# Redesigning a minibinder for a WXG100 family protein

The surface this binder covers is a largely hydrophobic stretch along the target's helices, extending onto a loop and bordered by charged residues. The target is a WXG100 family type VII secretion target from Acidimicrobiales, and the binder is a helical miniprotein of 86 residues that meets it with helices 1, 2 and 4.

Target sequence: MAISHGMNIDAVETVGRNLQQKYSSTIEQLMGEMEAMVNETSSSWVGPDAEKFRSWWPQKRSALKAISADLHGFGQSALNNASAQRTASGG

Starting binder: SLEAKVLAAKLLAVKALGIDLSEDYTEEEEEEIVDELIETTDELYEEIYGPKEAEAYKSAGFTKDTIRSFFRPFVSLAKAAKKKKQ

Nothing here is measured in a lab: the structures are predicted, and each outcome is computed from them. Every variant is built on, and compared with, the best design so far, called the baseline.

## E47L and R72D

Binder Glu47, in helix 2, lies against target Tyr23 and hydrogen-bonds to it, while Arg72, in helix 4, forms a salt bridge with target Asp49. Replacing both is likely a major setback.

Leu47 only grazes the target, and Asp72 has no lasting contact. Losing both polar interactions probably hurts, as may putting a negative charge near Asp49.

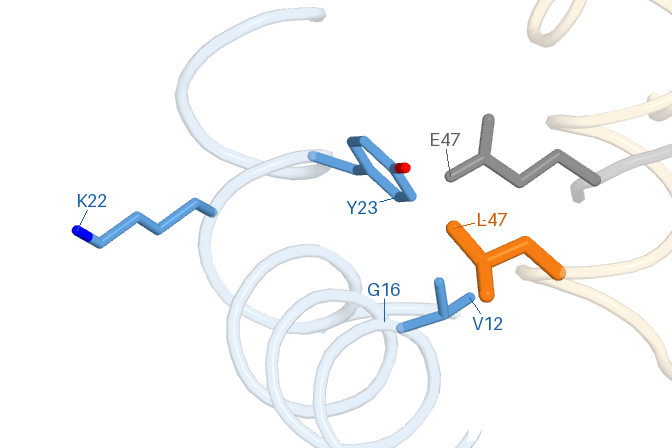
E47L near target Lys22 and Tyr23, with the old side chain gray, the new one orange and target residues blue. These views use one predicted model apiece and draw its polar contacts as dashes; the text follows the consensus of the predictions, so the two can differ.

## L12N and I48K

Binder Leu12, in helix 1, rests on target Tyr23, Thr26 and Ile27, and Ile48, in helix 2, meets target Tyr23 and Leu71. With these replacements, the binder is predicted to bind far less avidly than the baseline.

The model cannot place it reliably. An amide and a charged amine are presumably poor partners for this nonpolar patch.

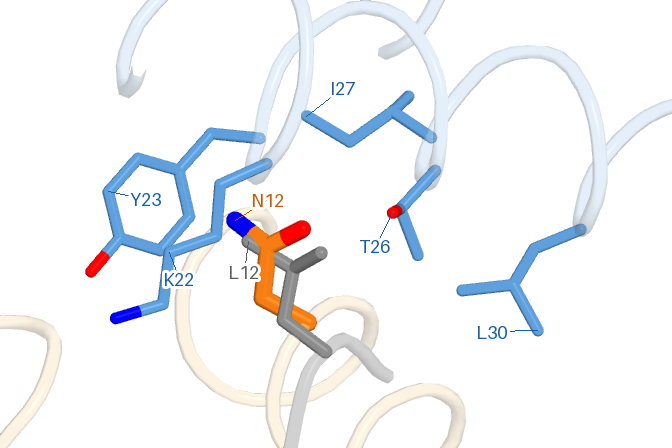
L12N laid onto the baseline pose, beside target Tyr23, Thr26 and Ile27.

## L12F and K15A

One turn along from Leu12 and its contacts around target Ile27, binder Lys15 touches target Thr26 and Leu30 and pairs with Glu33. Predicted affinity for this variant is severely compromised.

No dependable pose emerges. Phenylalanine keeps position 12 hydrophobic but may be too bulky, and shortening Lys15 could add to the cost.

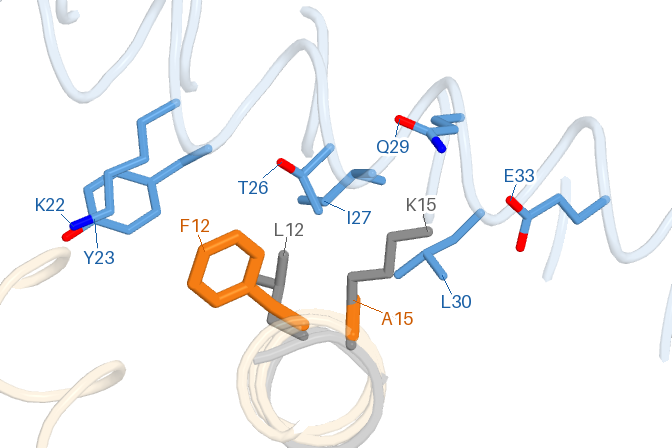
L12F and K15A with target Tyr23, Thr26, Ile27, Leu30 and Glu33.

## L77F and A81F

In binder helix 4, Leu77 sits among target Met37, Val38, Trp45 and Phe53, and Ala81 also touches Met37. Should both become phenylalanine, the target is expected to be held much more weakly.

The binding geometry becomes uncertain. Two rings in an already snug region plausibly push the helix away.

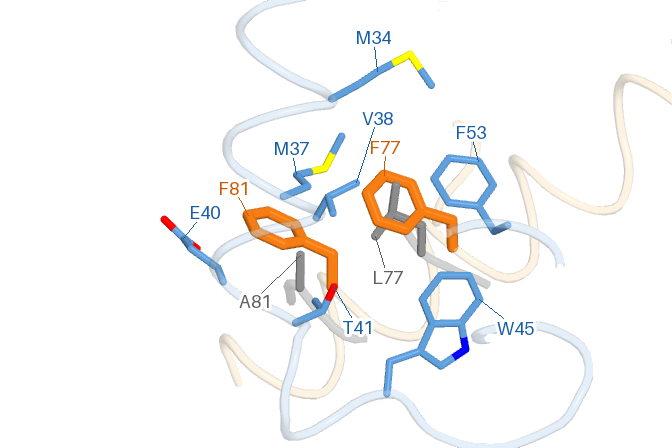
L77F and A81F among target Met37, Val38, Trp45 and Phe53.

## I48W, R72H and F74V

Binder Ile48 contacts target Tyr23 and Leu71, Arg72 pairs with target Asp49, and Phe74, in helix 4, lies against target Met34, Phe53 and Trp56. In silico, this variant's affinity declines steeply from the baseline.

Without a trustworthy pose, the cause is a guess: tryptophan may crowd one site while valine underfills another, and mostly neutral histidine is a weak partner for aspartate.

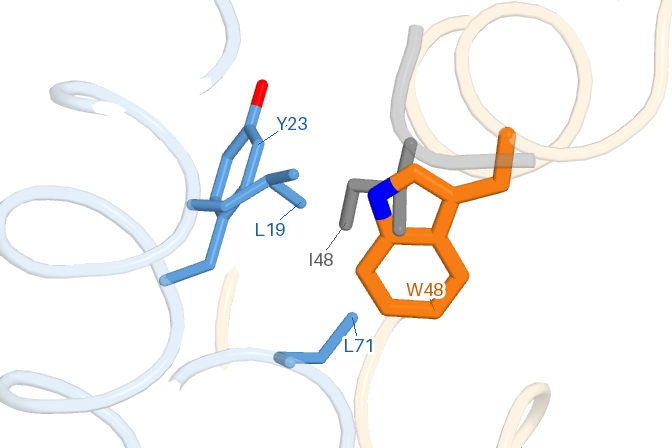
I48W beside target Leu19, Tyr23 and Leu71.

## E3Y and E47W

Binder Glu3, in helix 1, forms a salt bridge with target Lys60, and Glu47 hydrogen-bonds to target Tyr23. Making both aromatic is likely a setback.

Trp47 keeps both contact and a hydrogen bond with Tyr23, but Tyr3 finds no stable partner, and binder Leu7 leaves target Trp56. The missing charge pair is a plausible cause.

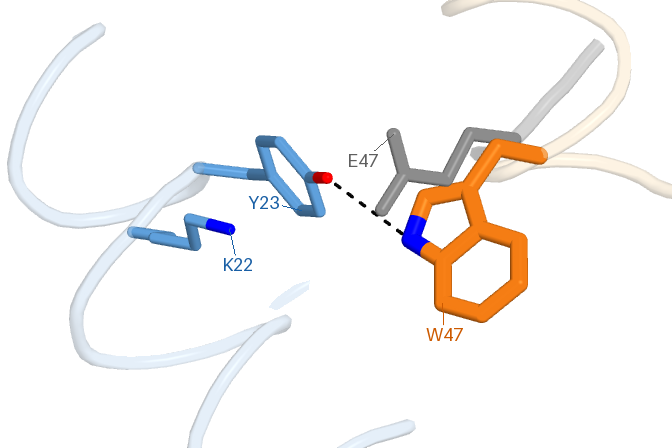
E47W next to target Lys22 and Tyr23.

## A4F and L12Y

On binder helix 1, Ala4 touches target Ile67, and Leu12 covers target Tyr23, Thr26 and Ile27. The binder with these replacements is expected to bind less avidly than the baseline.

Phe4 additionally reaches target Lys60 and Ala63. Tyr12 hydrogen-bonds to the backbone of target Lys22 but gives up Ile27. The added contacts apparently fail to make up for the original fit.

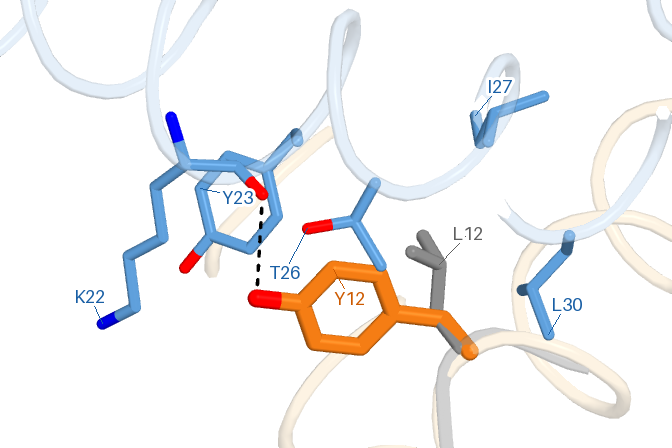
L12Y with target Lys22, Tyr23, Thr26 and Ile27.

## A4Q, I48L and A81S

Binder Ala4 meets target Ile67, Ile48 meets target Tyr23 and Leu71, and Ala81 meets target Met37. Modelled affinity here is heavily compromised.

Gln4 shifts to target Ala63, Leu48 keeps its partners, and Ser81 adds a hydrogen bond to target Glu40. Binder Lys15 loses its salt bridge. These modest changes do not explain so large a drop.

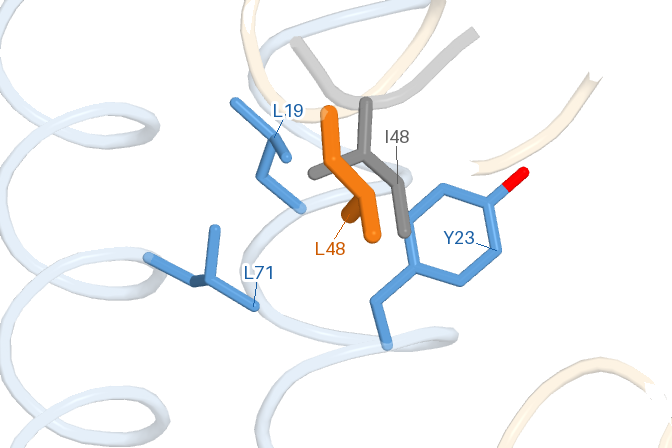
I48L beside target Leu19, Tyr23 and Leu71.

## V6A and D42P

Neither Val6, in binder helix 1, nor Asp42, in helix 2, keeps contact with the target. Should these replacements be adopted, the target is predicted to be held about as tightly.

Both positions stay off the interface, which may be why even a helix-disrupting proline is tolerated. The salt bridge between binder Lys15 and target Glu33 disappears amid other small shifts, suggesting that it is dispensable. The baseline stays.

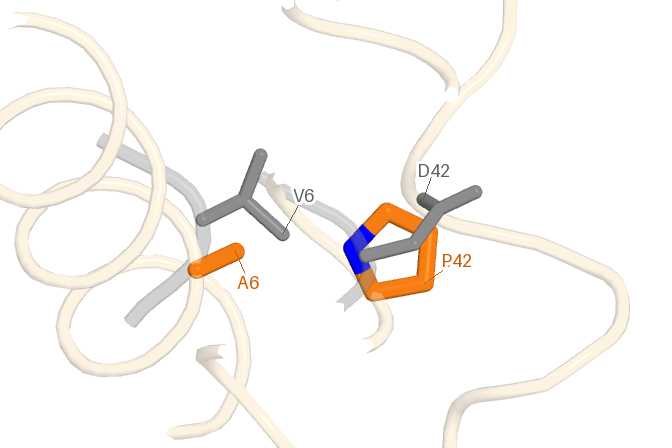
V6A and D42P, with no target residue close enough to draw.

## L17K, A56E and P73M

Binder Leu17, in helix 1, and Ala56, in helix 3, lie off the interface, while Pro73, in helix 4, touches target Phe53. Computed affinity for this variant is on par with the baseline.

Met73 keeps Phe53 and adds target Trp56, Lys15 again loses its salt bridge, and the new charges find no partners. Position 73 seems to have room for a flexible chain, but nothing is carried forward.

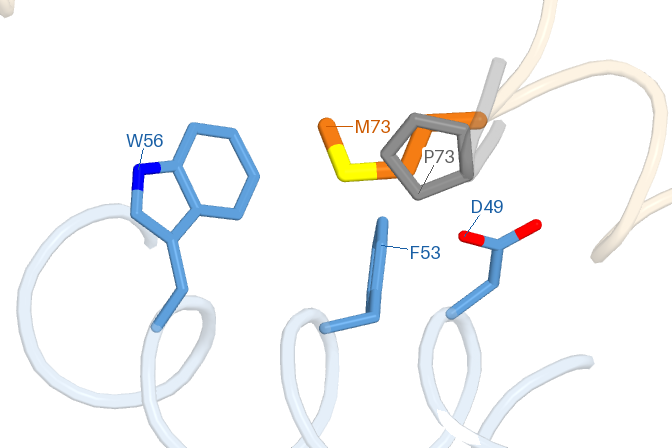
P73M near target Asp49, Phe53 and Trp56.

## L7Y and S76V

Binder Leu7, in helix 1, nestles against target Trp56, Lys60 and Leu64. Ser76, in helix 4, touches and hydrogen-bonds to Trp45 in the target's loop. This pair of replacements is likely a setback.

Tyr7 trades Trp56 for target Ala63, and Val76 touches Trp45 without the hydrogen bond. Binder Phe74 also loses target Phe53, so the larger side chains may disturb nearby packing.

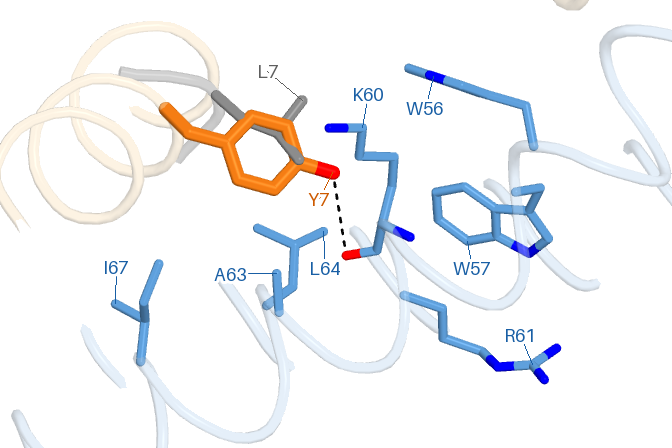
L7Y among target Trp56, Lys60, Ala63 and Leu64.

## F74Y and S76R

Binder Phe74 contacts target Met34, Phe53 and Trp56, and Ser76 engages target Trp45. With these replacements adopted, the modelled hold on the target is weaker.

Tyr74 loses Trp56, and Arg76 leaves Trp45 for a salt bridge with target Asp49. The tyrosine hydroxyl may be awkward in a nonpolar site, and the new charge pair apparently does not compensate.

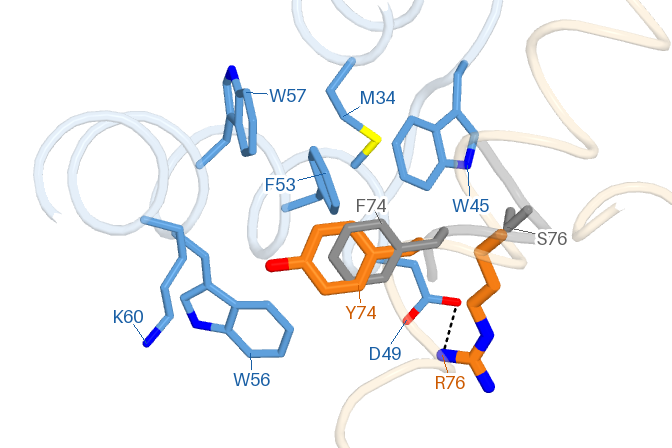
F74Y and S76R with target Met34, Trp45, Asp49, Phe53 and Trp56.

## L7F, L77D and K85R

Binder Leu7 lies on target Trp56, Lys60 and Leu64, Leu77 fills the site around target Val38, and Lys85, in helix 4, just brushes target Glu40. The binder with all three replacements is predicted to bind much less avidly.

It has no well-defined placement. Asp77 is the main suspect, since burying a carboxylate among nonpolar groups is costly, though its effect is not isolated.

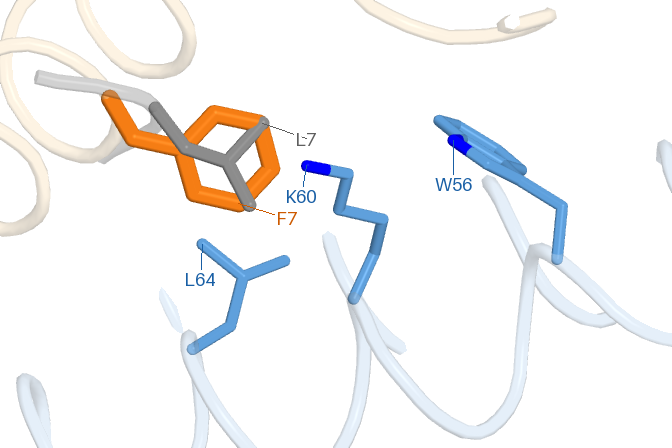
L7F beside target Trp56, Lys60 and Leu64.

## L12V, E47T and Y49W

Binder Leu12 and Glu47 both contact target Tyr23, while Tyr49, in helix 2, skims target Ile67 and Leu71. Predicted affinity for this combination is compromised.

Val12 keeps target Thr26 and Ile27 but no longer reaches Tyr23, Thr47 touches that ring without a hydrogen bond, and Trp49 remains peripheral. The shorter side chains probably leave Tyr23 less well enclosed.

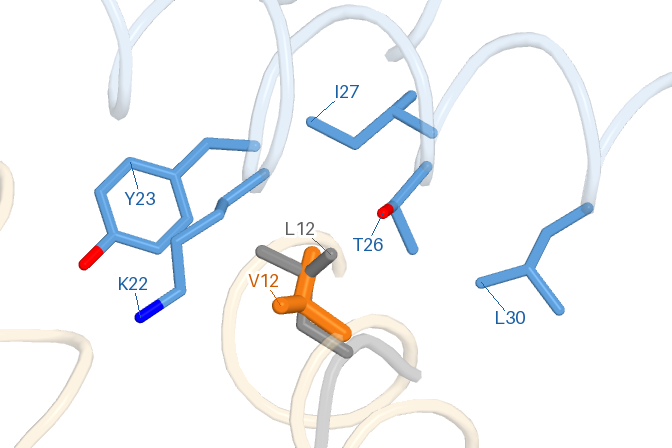
L12V with target Tyr23, Thr26 and Ile27.

## K5F and L7V

In binder helix 1, Lys5 has only glancing contact with target Ile67, whereas Leu7 meets target Trp56, Lys60 and Leu64. These replacements are likely a large setback.

The model settles on no convincing complex. Valine is shorter than leucine and less comfortable in a helix, which could matter, as could the new ring at position 5.

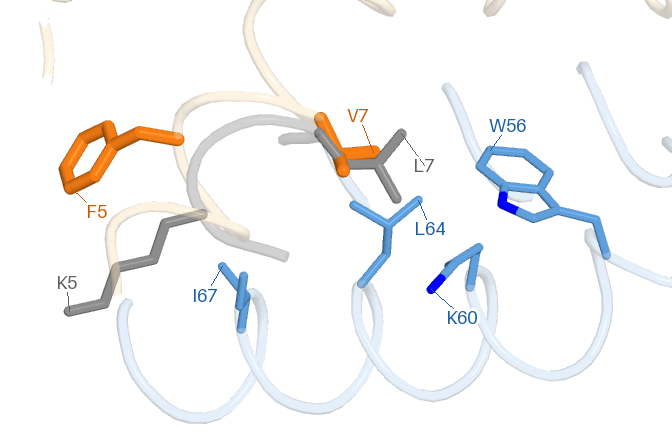
L7V and K5F laid onto the baseline pose, near target Trp56, Lys60, Leu64 and Ile67.

## L11D and I48M

Binder Leu11, in helix 1, lightly touches target Leu30, Met34 and Leu64, and Ile48 rests on target Tyr23 and Leu71. This variant is expected to bind far less avidly than the baseline.

Its pose is unresolved. Even light contact may leave position 11 in surroundings too oily for aspartate, and flexible methionine may substitute poorly for isoleucine.

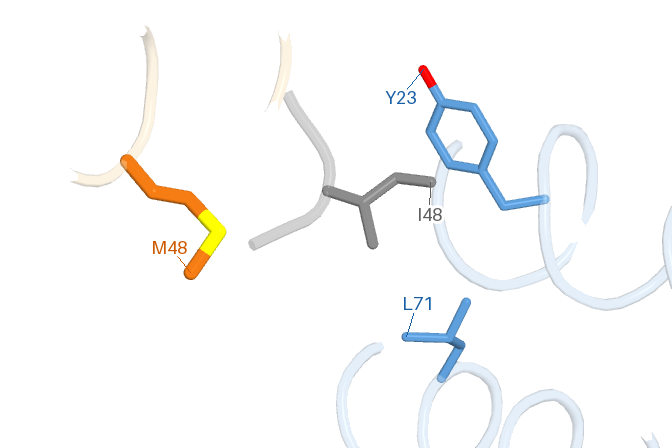
I48M laid onto the baseline pose, beside target Tyr23 and Leu71.

## L44Q and I48K

Leu44 and Ile48, a turn apart on binder helix 2, both lean on target Tyr23. Computed affinity after replacing them is badly compromised.

No reliable arrangement is found. Both replacements bring polar groups to the patch around Tyr23, probably making it harder to bury.

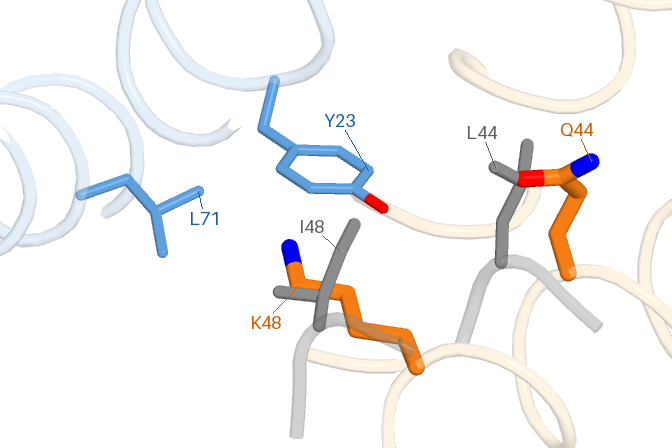
I48K and L44Q with target Tyr23 and Leu71.

## S76A and K84A

On binder helix 4, Ser76 hydrogen-bonds to target Trp45, and Lys84 grazes target Glu40, Ser43 and Ser44. Should both become alanine, the target is predicted to be held more tightly, so this variant becomes the baseline.

Ala76 rests on Trp45 without the hydrogen bond, and Ala84 stays marginal. Elsewhere, binder Tyr49 gains target Leu71 and Phe74 gains target Trp57, while Leu7 loses target Trp56. Small, helix-favoring alanines may seat the helix better, although neither can be credited alone.

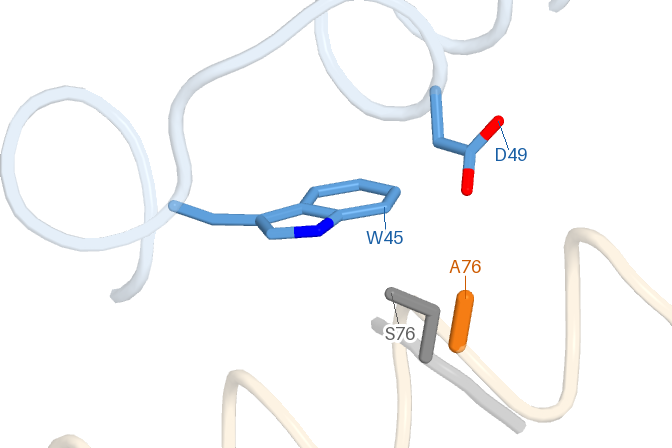
S76A near target Trp45 and Asp49.

## V6A, E23K and K52A

Binder Val6 in helix 1, Glu23 in a loop and Lys52 in helix 3 have no persistent target contacts. In silico, this variant's affinity improves over the new baseline, and all three replacements are kept.

The new residues also stay off the target. Binder Leu7 regains target Trp56, while Leu11 loses target Leu64 and Lys15 loses its salt bridge. These contacts do not explain the gain, which might reflect changes in the binder's own fold or charge distribution.

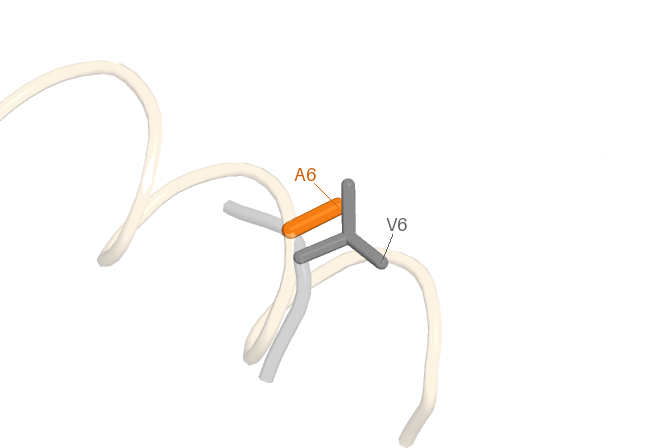
V6A, with no target residue near enough to show.

## The resulting design

The best design carries V6A, E23K, K52A, S76A and K84A. Its interface is modelled with confidence, and it is predicted to bind far better than the starting binder.

Final sequence: SLEAKALAAKLLAVKALGIDLSKDYTEEEEEEIVDELIETTDELYEEIYGPAEAEAYKSAGFTKDTIRSFFRPFVALAKAAKKAKQ

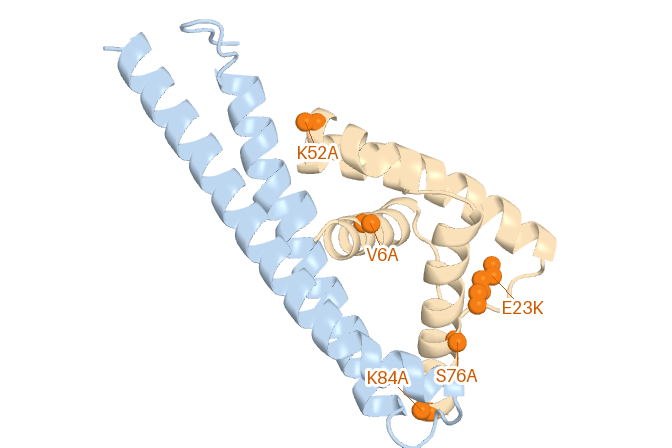
The whole final complex, with the target pale blue, the binder pale orange and side chains that differ from the start as orange spheres.

## What this target wants from a binder

The predictions favor closely fitted hydrophobic side chains in three areas. Because every variant combines replacements, the preferences at individual positions are inferences.

Around target Tyr23, Ile27 and Leu71, they favor binder Leu12, Leu44 and Ile48, with Glu47 supplying a hydrogen bond to the tyrosine. Shape appears to matter as much as greasiness, since every variant altering position 12 or 48 fares worse, even with conservative replacements.

Around target Trp56, they favor leucine at binder position 7 and phenylalanine at 74, with Glu3 pairing with target Lys60 alongside.

Near target Met37 and Trp45, they favor binder Leu77 surrounded by alanines at 76, 80, 81 and 84. The hydrogen bond from binder Ser76 is dispensable, as is the Lys15 salt bridge on helix 1.

The predictions disfavor charged or polar groups at binder positions 11, 12, 44, 48 and 77, as well as aromatic rings or valine in place of the interface leucines. An extra contact is no guarantee of improvement. The favored designs keep the central hydrophobic residues intact and change only the rim of the interface and positions beyond it.